# Side-chain substitutions in a nanobody directed at Pcc1

The target is Pcc1, annotated as a transcription factor, from an unclassified member of Candidatus Heimdallarchaeota. The sequence used may be a single domain of the protein.

Target sequence: MISHESSFKMVIECKNSEIAQIISKSLEPENKQVDKNTTISMQVEDHKLIVQLESSSSVSTIRNTIDDIISTISTVESVYKSVKS

Starting nanobody: QVQLQESGGGLVQAGGSLRLSCAASEHLNSLYTLGWFRQAPGKEREFVAAILVVFGSTYYADSVKGRFTISRDNAKRTQYLQMSSLKPEDTAVYYCAADEVISLDPERLEYAYWGQGTQVTVSS

The site combines a strand and the loop after it, from Phe8 to Lys15, with a helical face running from Ile70 to Lys81. The nanobody initially meets the helix with CDR2 and the strand with CDR3. Its residues are numbered sequentially, without an antibody numbering scheme. All structures and effects on binding described here are computed predictions, and none is measured.

Step 1. Substituting Tyr59 to Met in CDR2 makes predicted affinity fall steeply. The tyrosine hydrogen-bonds to the target's Glu77 and lies against its Lys81, whereas the variant has no reliably modelled binding mode. Methionine offers neither a hydroxyl nor a flat ring, and either loss could matter.

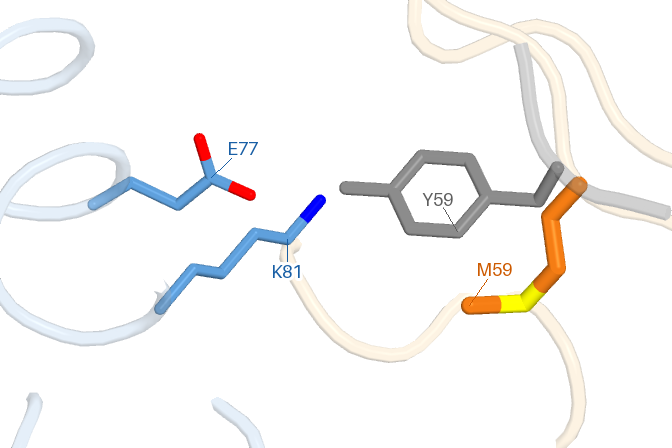
Tyr59 to Met beside the target's Glu77 and Lys81, with the old side chain gray, the new one orange and target residues blue. The close-ups each come from a single predicted structure, whose polar contacts are dashed; a bond that most other predictions lack is treated as absent in the text.

Step 2. Leu104 to Phe and Asp105 to Thr, made together in CDR3, score far below the starting design. Leu104 contacts the target's Ile12, Cys14 and Glu77 and shares a backbone hydrogen bond with Glu13, while Asp105 rests against Lys15. The variant cannot be placed with confidence. Added bulk, lost charge or both may be responsible.

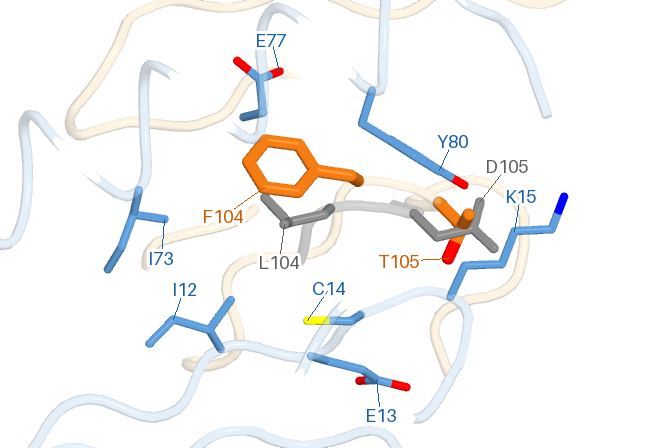
Leu104 to Phe and Asp105 to Thr, overlaid on the earlier pose, near the target's Ile12, Cys14, Lys15 and Glu77.

Step 3. Thr58 to Leu in CDR2 is predicted to be tolerated, with no clear gain, and is not kept. Both residues make the same backbone hydrogen bond to the target's Lys81. A contact through the main chain plausibly leaves the side chain free to vary.

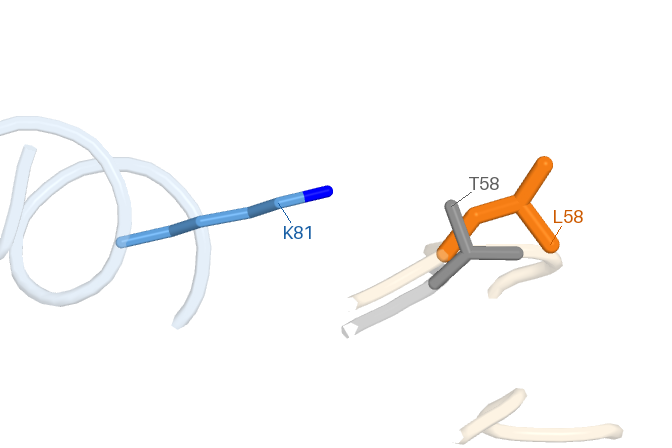
Thr58 to Leu beside the target's Lys81.

Step 4. Ser57 to Asn in CDR2 is expected to reduce affinity sharply. Serine hydrogen-bonds to the target's Glu77, and with asparagine the modelled complex becomes uncertain. An amide can also donate a hydrogen bond, so the result suggests that the size and reach of the donor matter.

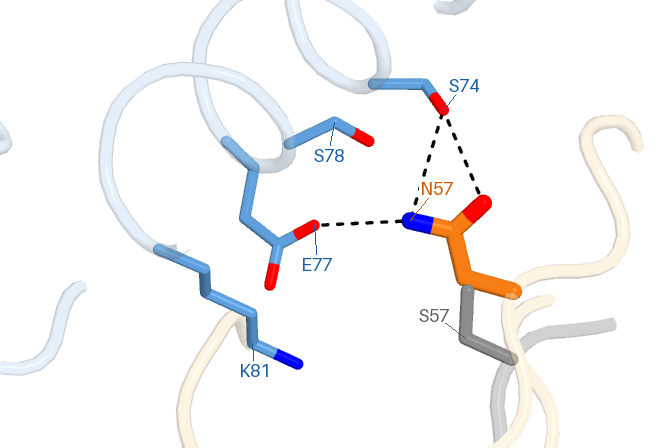
Ser57 to Asn near the target's Ser74, Glu77, Ser78 and Lys81.

Step 5. The pair Val54 to Met in CDR2 and Ile102 to Lys in CDR3 is predicted to be very damaging. Val54 touches the target's Ile70. Ile102 lies against Ile12 and pairs its backbone with Val11 and Glu13, as neighbouring strands do in a sheet. No dependable pose remains. Lysine may suit this nonpolar contact poorly, but its effect cannot be separated from that of methionine.

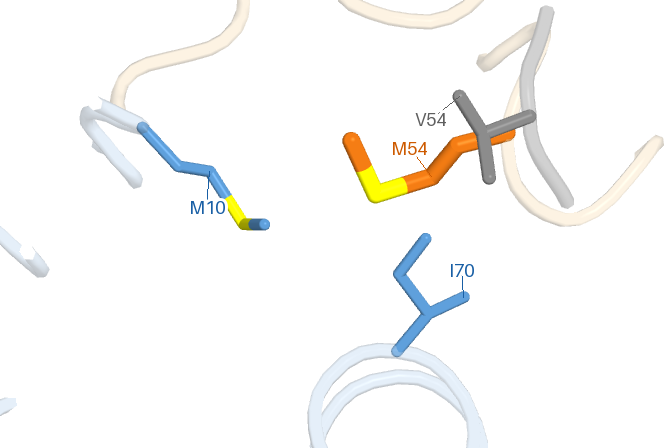
Val54 to Met, overlaid on the earlier pose, near the target's Met10 and Ile70.

Step 6. With Ser57 to Ile, the nanobody scores far below the starting design. Isoleucine cannot reproduce the serine's hydrogen bond to the target's Glu77, and the variant's placement is unreliable. A branched hydrocarbon is probably a poor neighbour for that carboxylate.

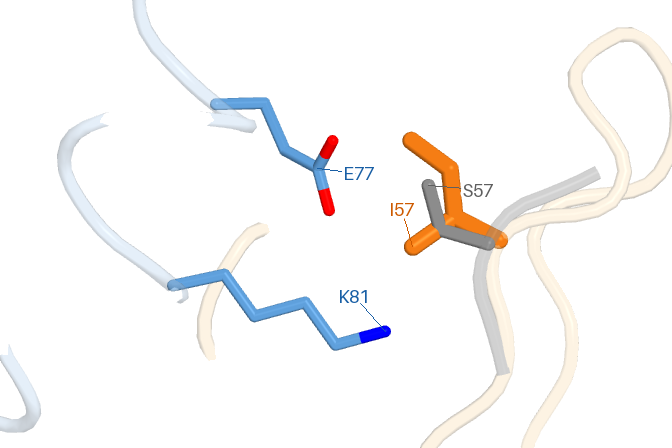
Ser57 to Ile, overlaid on the earlier pose, near the target's Glu77 and Lys81.

Step 7. Ser103 to Arg in CDR3 leaves predicted affinity about level and is not adopted. Serine only grazes the target's Glu13, whereas arginine forms a salt bridge with it. The binder's Val101 also gains contact with the target's Ile12, and its Leu104 with Tyr80. However, the binder's Glu110 now lies close to Glu13, and repulsion between them may offset these gains.

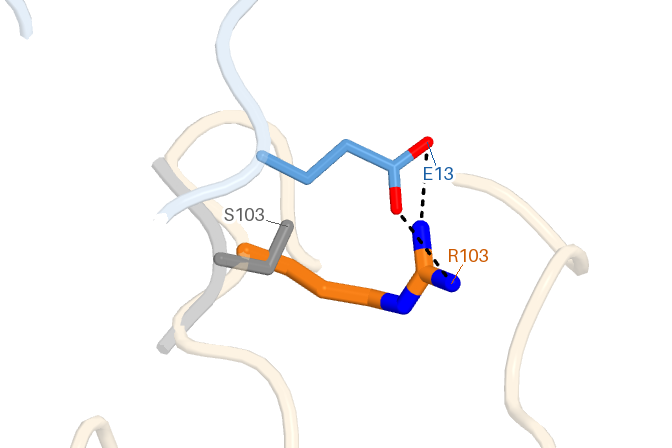
Ser103 to Arg beside the target's Glu13.

Step 8. When Ser57 to Lys is combined with Leu109 to Arg in CDR3, predicted affinity falls. The serine bonds to the target's Glu77, and the leucine just brushes Glu13. Although both replacements bring positive charge to positions near glutamates, no convincing complex emerges. Complementary charge appears insufficient here, though neither substitution is tested alone.

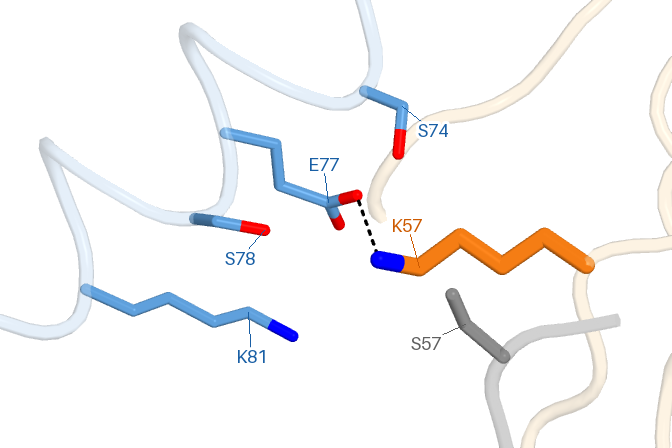
Ser57 to Lys near the target's Ser74, Glu77, Ser78 and Lys81.

Step 9. Tyr32 to Phe in CDR1, together with Leu104 to Phe, is expected to reduce affinity greatly. Tyr32 has only marginal contact with the target's Phe8, while Leu104 sits between strand and helix. The variant's binding mode is unresolved. Phe104 is shared with step 2, which casts suspicion on the larger ring without isolating it.

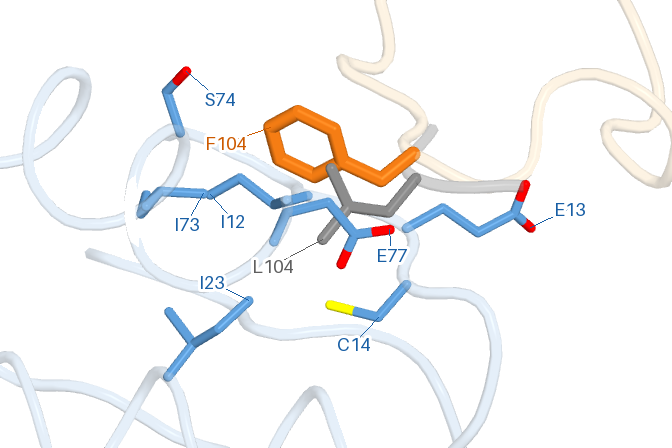
Leu104 to Phe among the target's Ile12, Cys14, Ile23, Ile73 and Glu77.

Step 10. Leu109 to Pro is predicted to be advantageous, and the variant becomes the best design so far. The leucine's faint contact with the target's Glu13 disappears, and proline makes no persistent contact of its own. Instead, the binder's Ser103 settles against Glu13 and its Arg108 forms a salt bridge with the same residue. Proline restricts the backbone, so it may hold CDR3 in a shape that presents these neighbours well.

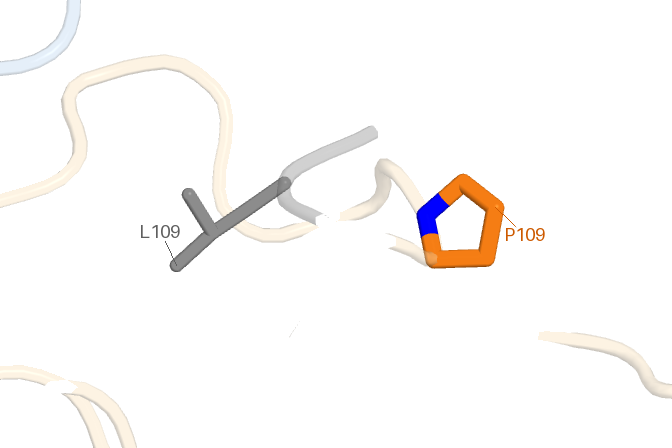
Leu109 to Pro, with the old binder overlaid on the new pose and no target residue near enough to draw.

Step 11. Ser57 to His, made on the Pro109 design, scores far below it. The serine's hydrogen bond to the target's Glu77 gives way to an uncertain pose. Like asparagine, histidine can donate a hydrogen bond, but its ring probably cannot do so from the place the small hydroxyl occupies.

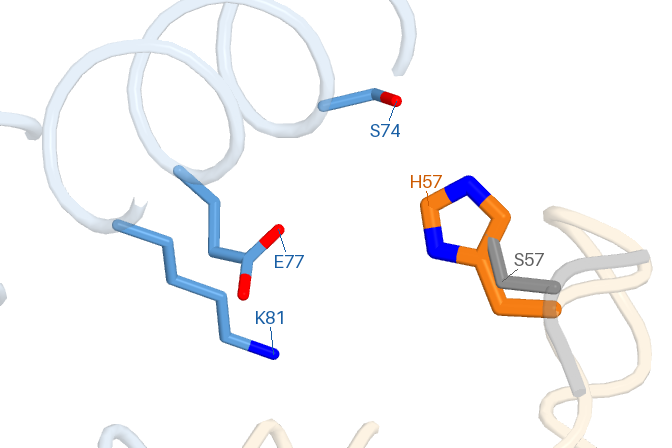
Ser57 to His near the target's Ser74, Glu77 and Lys81.

Step 12. Introducing Phe55 to Tyr in CDR2 along with Leu104 to Tyr brings a large fall in predicted affinity. Phe55 covers Ile70, Ile73, Ser74 and Glu77 on the target's helix, and Leu104 meets Ile12, Cys14 and Glu77. No trustworthy arrangement is found. Both substitutions add bulk and a hydroxyl to partly nonpolar contacts, and either could be the cause.

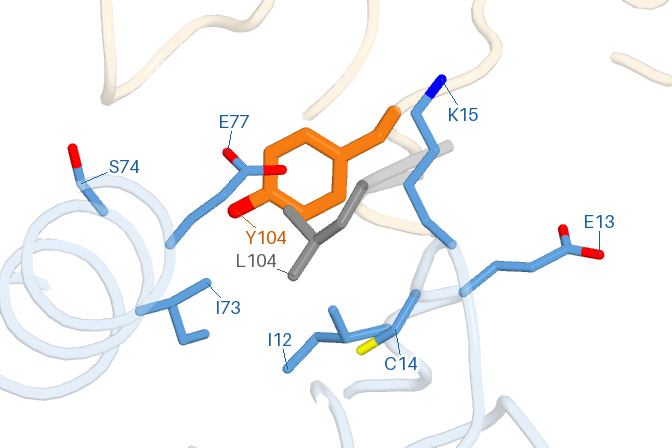
Leu104 to Tyr among the target's Ile12, Cys14, Ile73 and Glu77.

Step 13. Asp105 to Lys is predicted to be severely damaging. In the best design so far, the aspartate lies against the target's Lys15 and forms a salt bridge with Lys84. The variant lacks a well-defined position on the target. Reversing the charge removes that attraction and probably adds repulsion from both lysines.

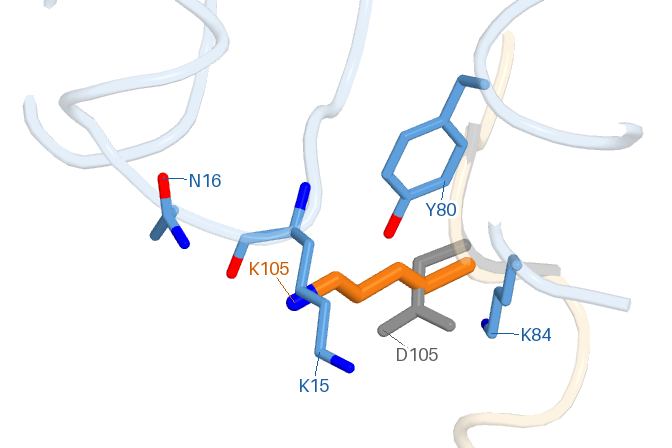
Asp105 to Lys, overlaid on the earlier pose, near the target's Lys15 and Lys84.

Step 14. On changing Ser57 to Gly, predicted affinity falls a long way. Glycine has no side chain to bond with the target's Glu77, and the complex is again modelled without confidence. Crowding cannot explain this case. Taken with the larger replacements, it suggests that the position needs both small size and a hydroxyl.

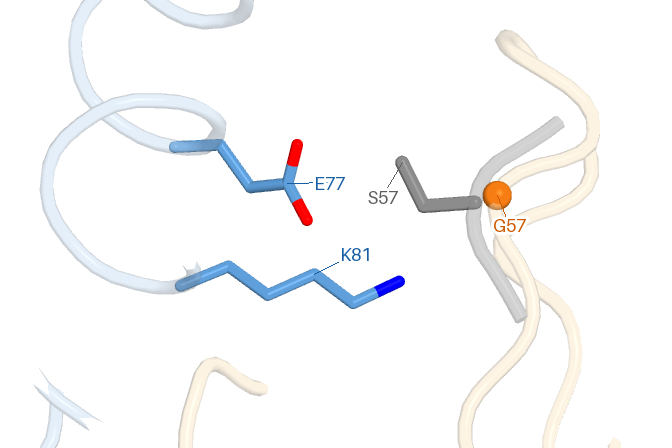
Ser57 to Gly, overlaid on the earlier pose, near the target's Glu77 and Lys81.

Step 15. Phe55 to Asn with Arg108 to Ala scores far below the best design so far. The substitutions remove the ring that covers the target's helix and the charge that pairs with its Glu13, and no credible pose results. Losing nonpolar cover or the salt bridge could each be costly, and their shares are unknown.

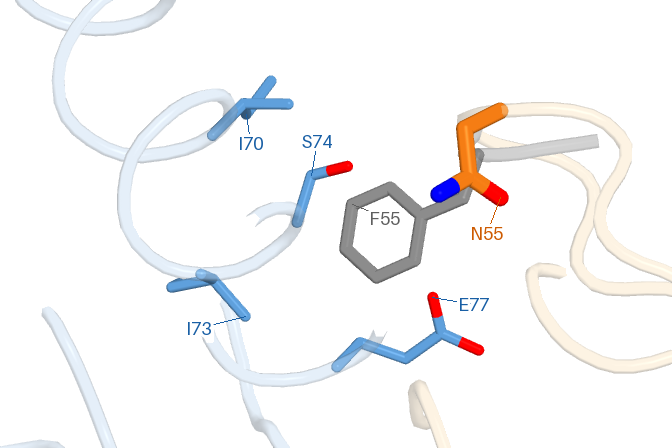
Phe55 to Asn, overlaid on the earlier pose, near the target's Ile70, Ile73, Ser74 and Glu77.

Step 16. Val53 to Thr and Phe55 to Leu, both in CDR2, are together expected to enhance affinity, and both are carried forward. Neither residue at position 53 makes lasting contact with the target. Leu55 retains the target's Ser74 and Glu77 but gives up Ile70 and Ile73 in this model, and the binder's Leu52 loses its contact with Glu77. These contacts do not explain the gain, and neither substitution can be credited alone.

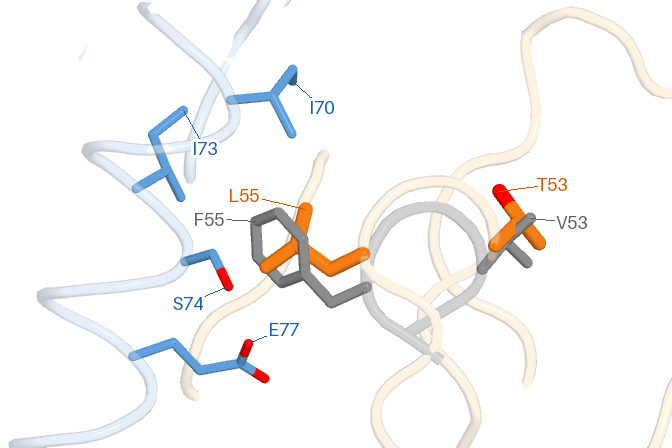
Val53 to Thr and Phe55 to Leu, shown with the target's Ile70, Ile73, Ser74 and Glu77.

Step 17. With Val54 to Leu, predicted affinity rises, making this the best design so far. Leucine contacts the target's Ile70, just as valine does. Its extra carbon may give a closer nonpolar fit to the same partner. The methionine of step 5 is no fair comparison, because it comes with a second substitution.

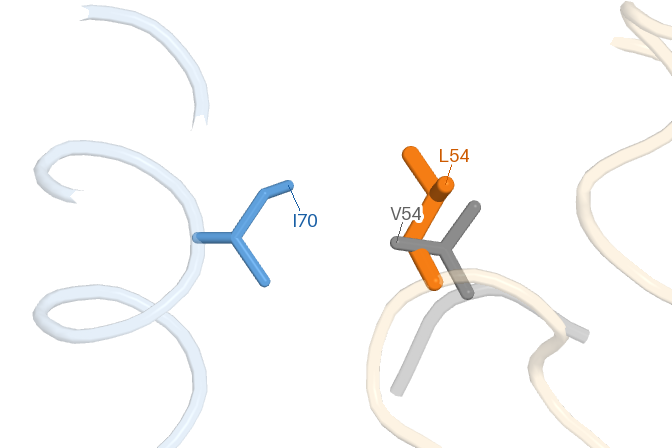
Val54 to Leu beside the target's Ile70.

Step 18. Leu104 to Gln is expected to reduce affinity drastically. The leucine now contacts the target's Ile12, Cys14, Ile73 and Glu77 and keeps its backbone bond to Glu13. With glutamine, the pose is in doubt. This single substitution suggests that a polar amide of similar size cannot replace a hydrocarbon between strand and helix.

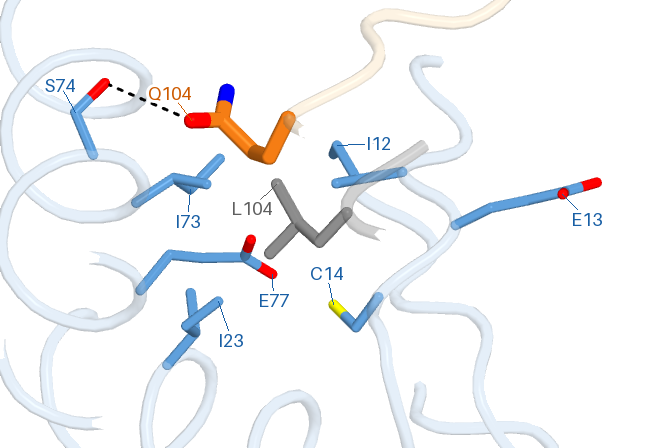
Leu104 to Gln among the target's Ile12, Cys14, Ile23, Ile73 and Glu77.

Step 19. Asp99 to Lys in CDR3 scores about the same as the best design so far and is not retained. Aspartate has no regular target contact, whereas lysine forms a salt bridge with the target's Glu13. The binder's Arg108 loses its own bridge to Glu13 and bonds to the backbone of Lys15. The binder's Leu31 and Val101 gain contacts with Phe8 and Glu13 respectively, while its Leu55 leaves Glu77. One salt bridge replaces another, which may explain the lack of net benefit.

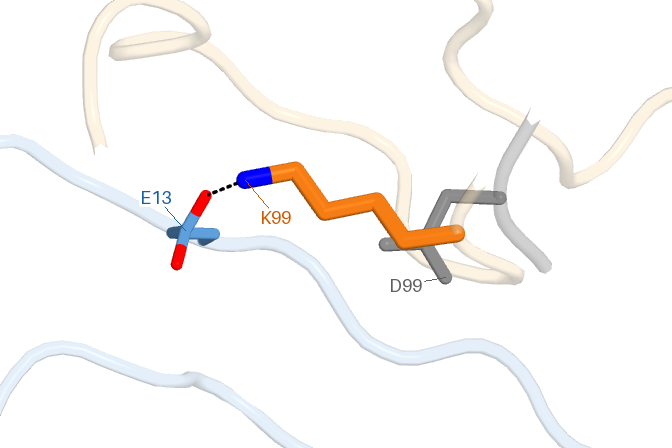
Asp99 to Lys beside the target's Glu13.

The best design overall is that of step 17, which carries Val53 to Thr, Val54 to Leu, Phe55 to Leu and Leu109 to Pro. It scores far above the starting nanobody, and its interface is predicted with confidence.

Final sequence: QVQLQESGGGLVQAGGSLRLSCAASEHLNSLYTLGWFRQAPGKEREFVAAILTLLGSTYYADSVKGRFTISRDNAKRTQYLQMSSLKPEDTAVYYCAADEVISLDPERPEYAYWGQGTQVTVSS

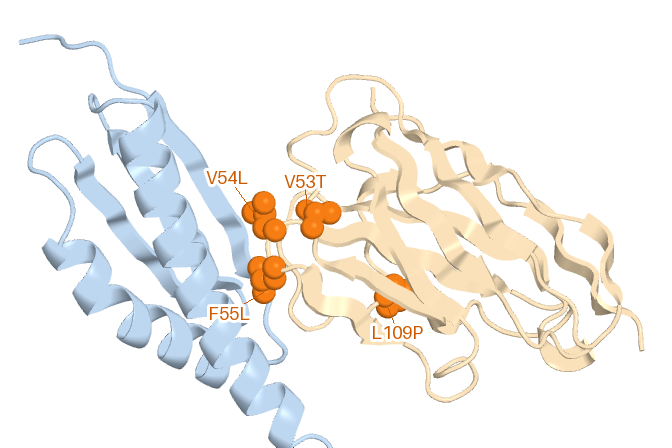
The final complex, with the target pale blue, the binder pale orange and the side chains that differ from the start shown as orange spheres.

Along the target's helix, the predictions favor leucines at binder positions 54 and 55, alongside Thr53. In the final model both leucines touch Ile70, and Leu55 also meets Ser74 and Glu77. They favor keeping Ser57 and Tyr59 as hydroxyl donors to Glu77, with the tyrosine against Lys81. Position 58 binds through its backbone and accepts leucine as well as threonine.

Along the target's strand, the favored arrangement has Val101 against Val11, Ile102 against Met10 and Ile12, and backbone pairing through Ile102 and Leu104. Position 104 is best served by an aliphatic side chain spanning strand and helix, and position 105 by an acid near the target's lysines. Pro109 appears to support Ser103 and Arg108 as partners for Glu13, with Arg108 also bonding to the target's His47.

The predictions disfavor every tested replacement of Ser57, methionine at 59, glutamine at 104 and lysine at 105. Aromatic residues at 104, tyrosine or asparagine at 55 and lysine at 102 are also suspect, although they appear only in paired substitutions. Offering Glu13 another positive charge from position 99 or 103 brings no clear predicted advantage.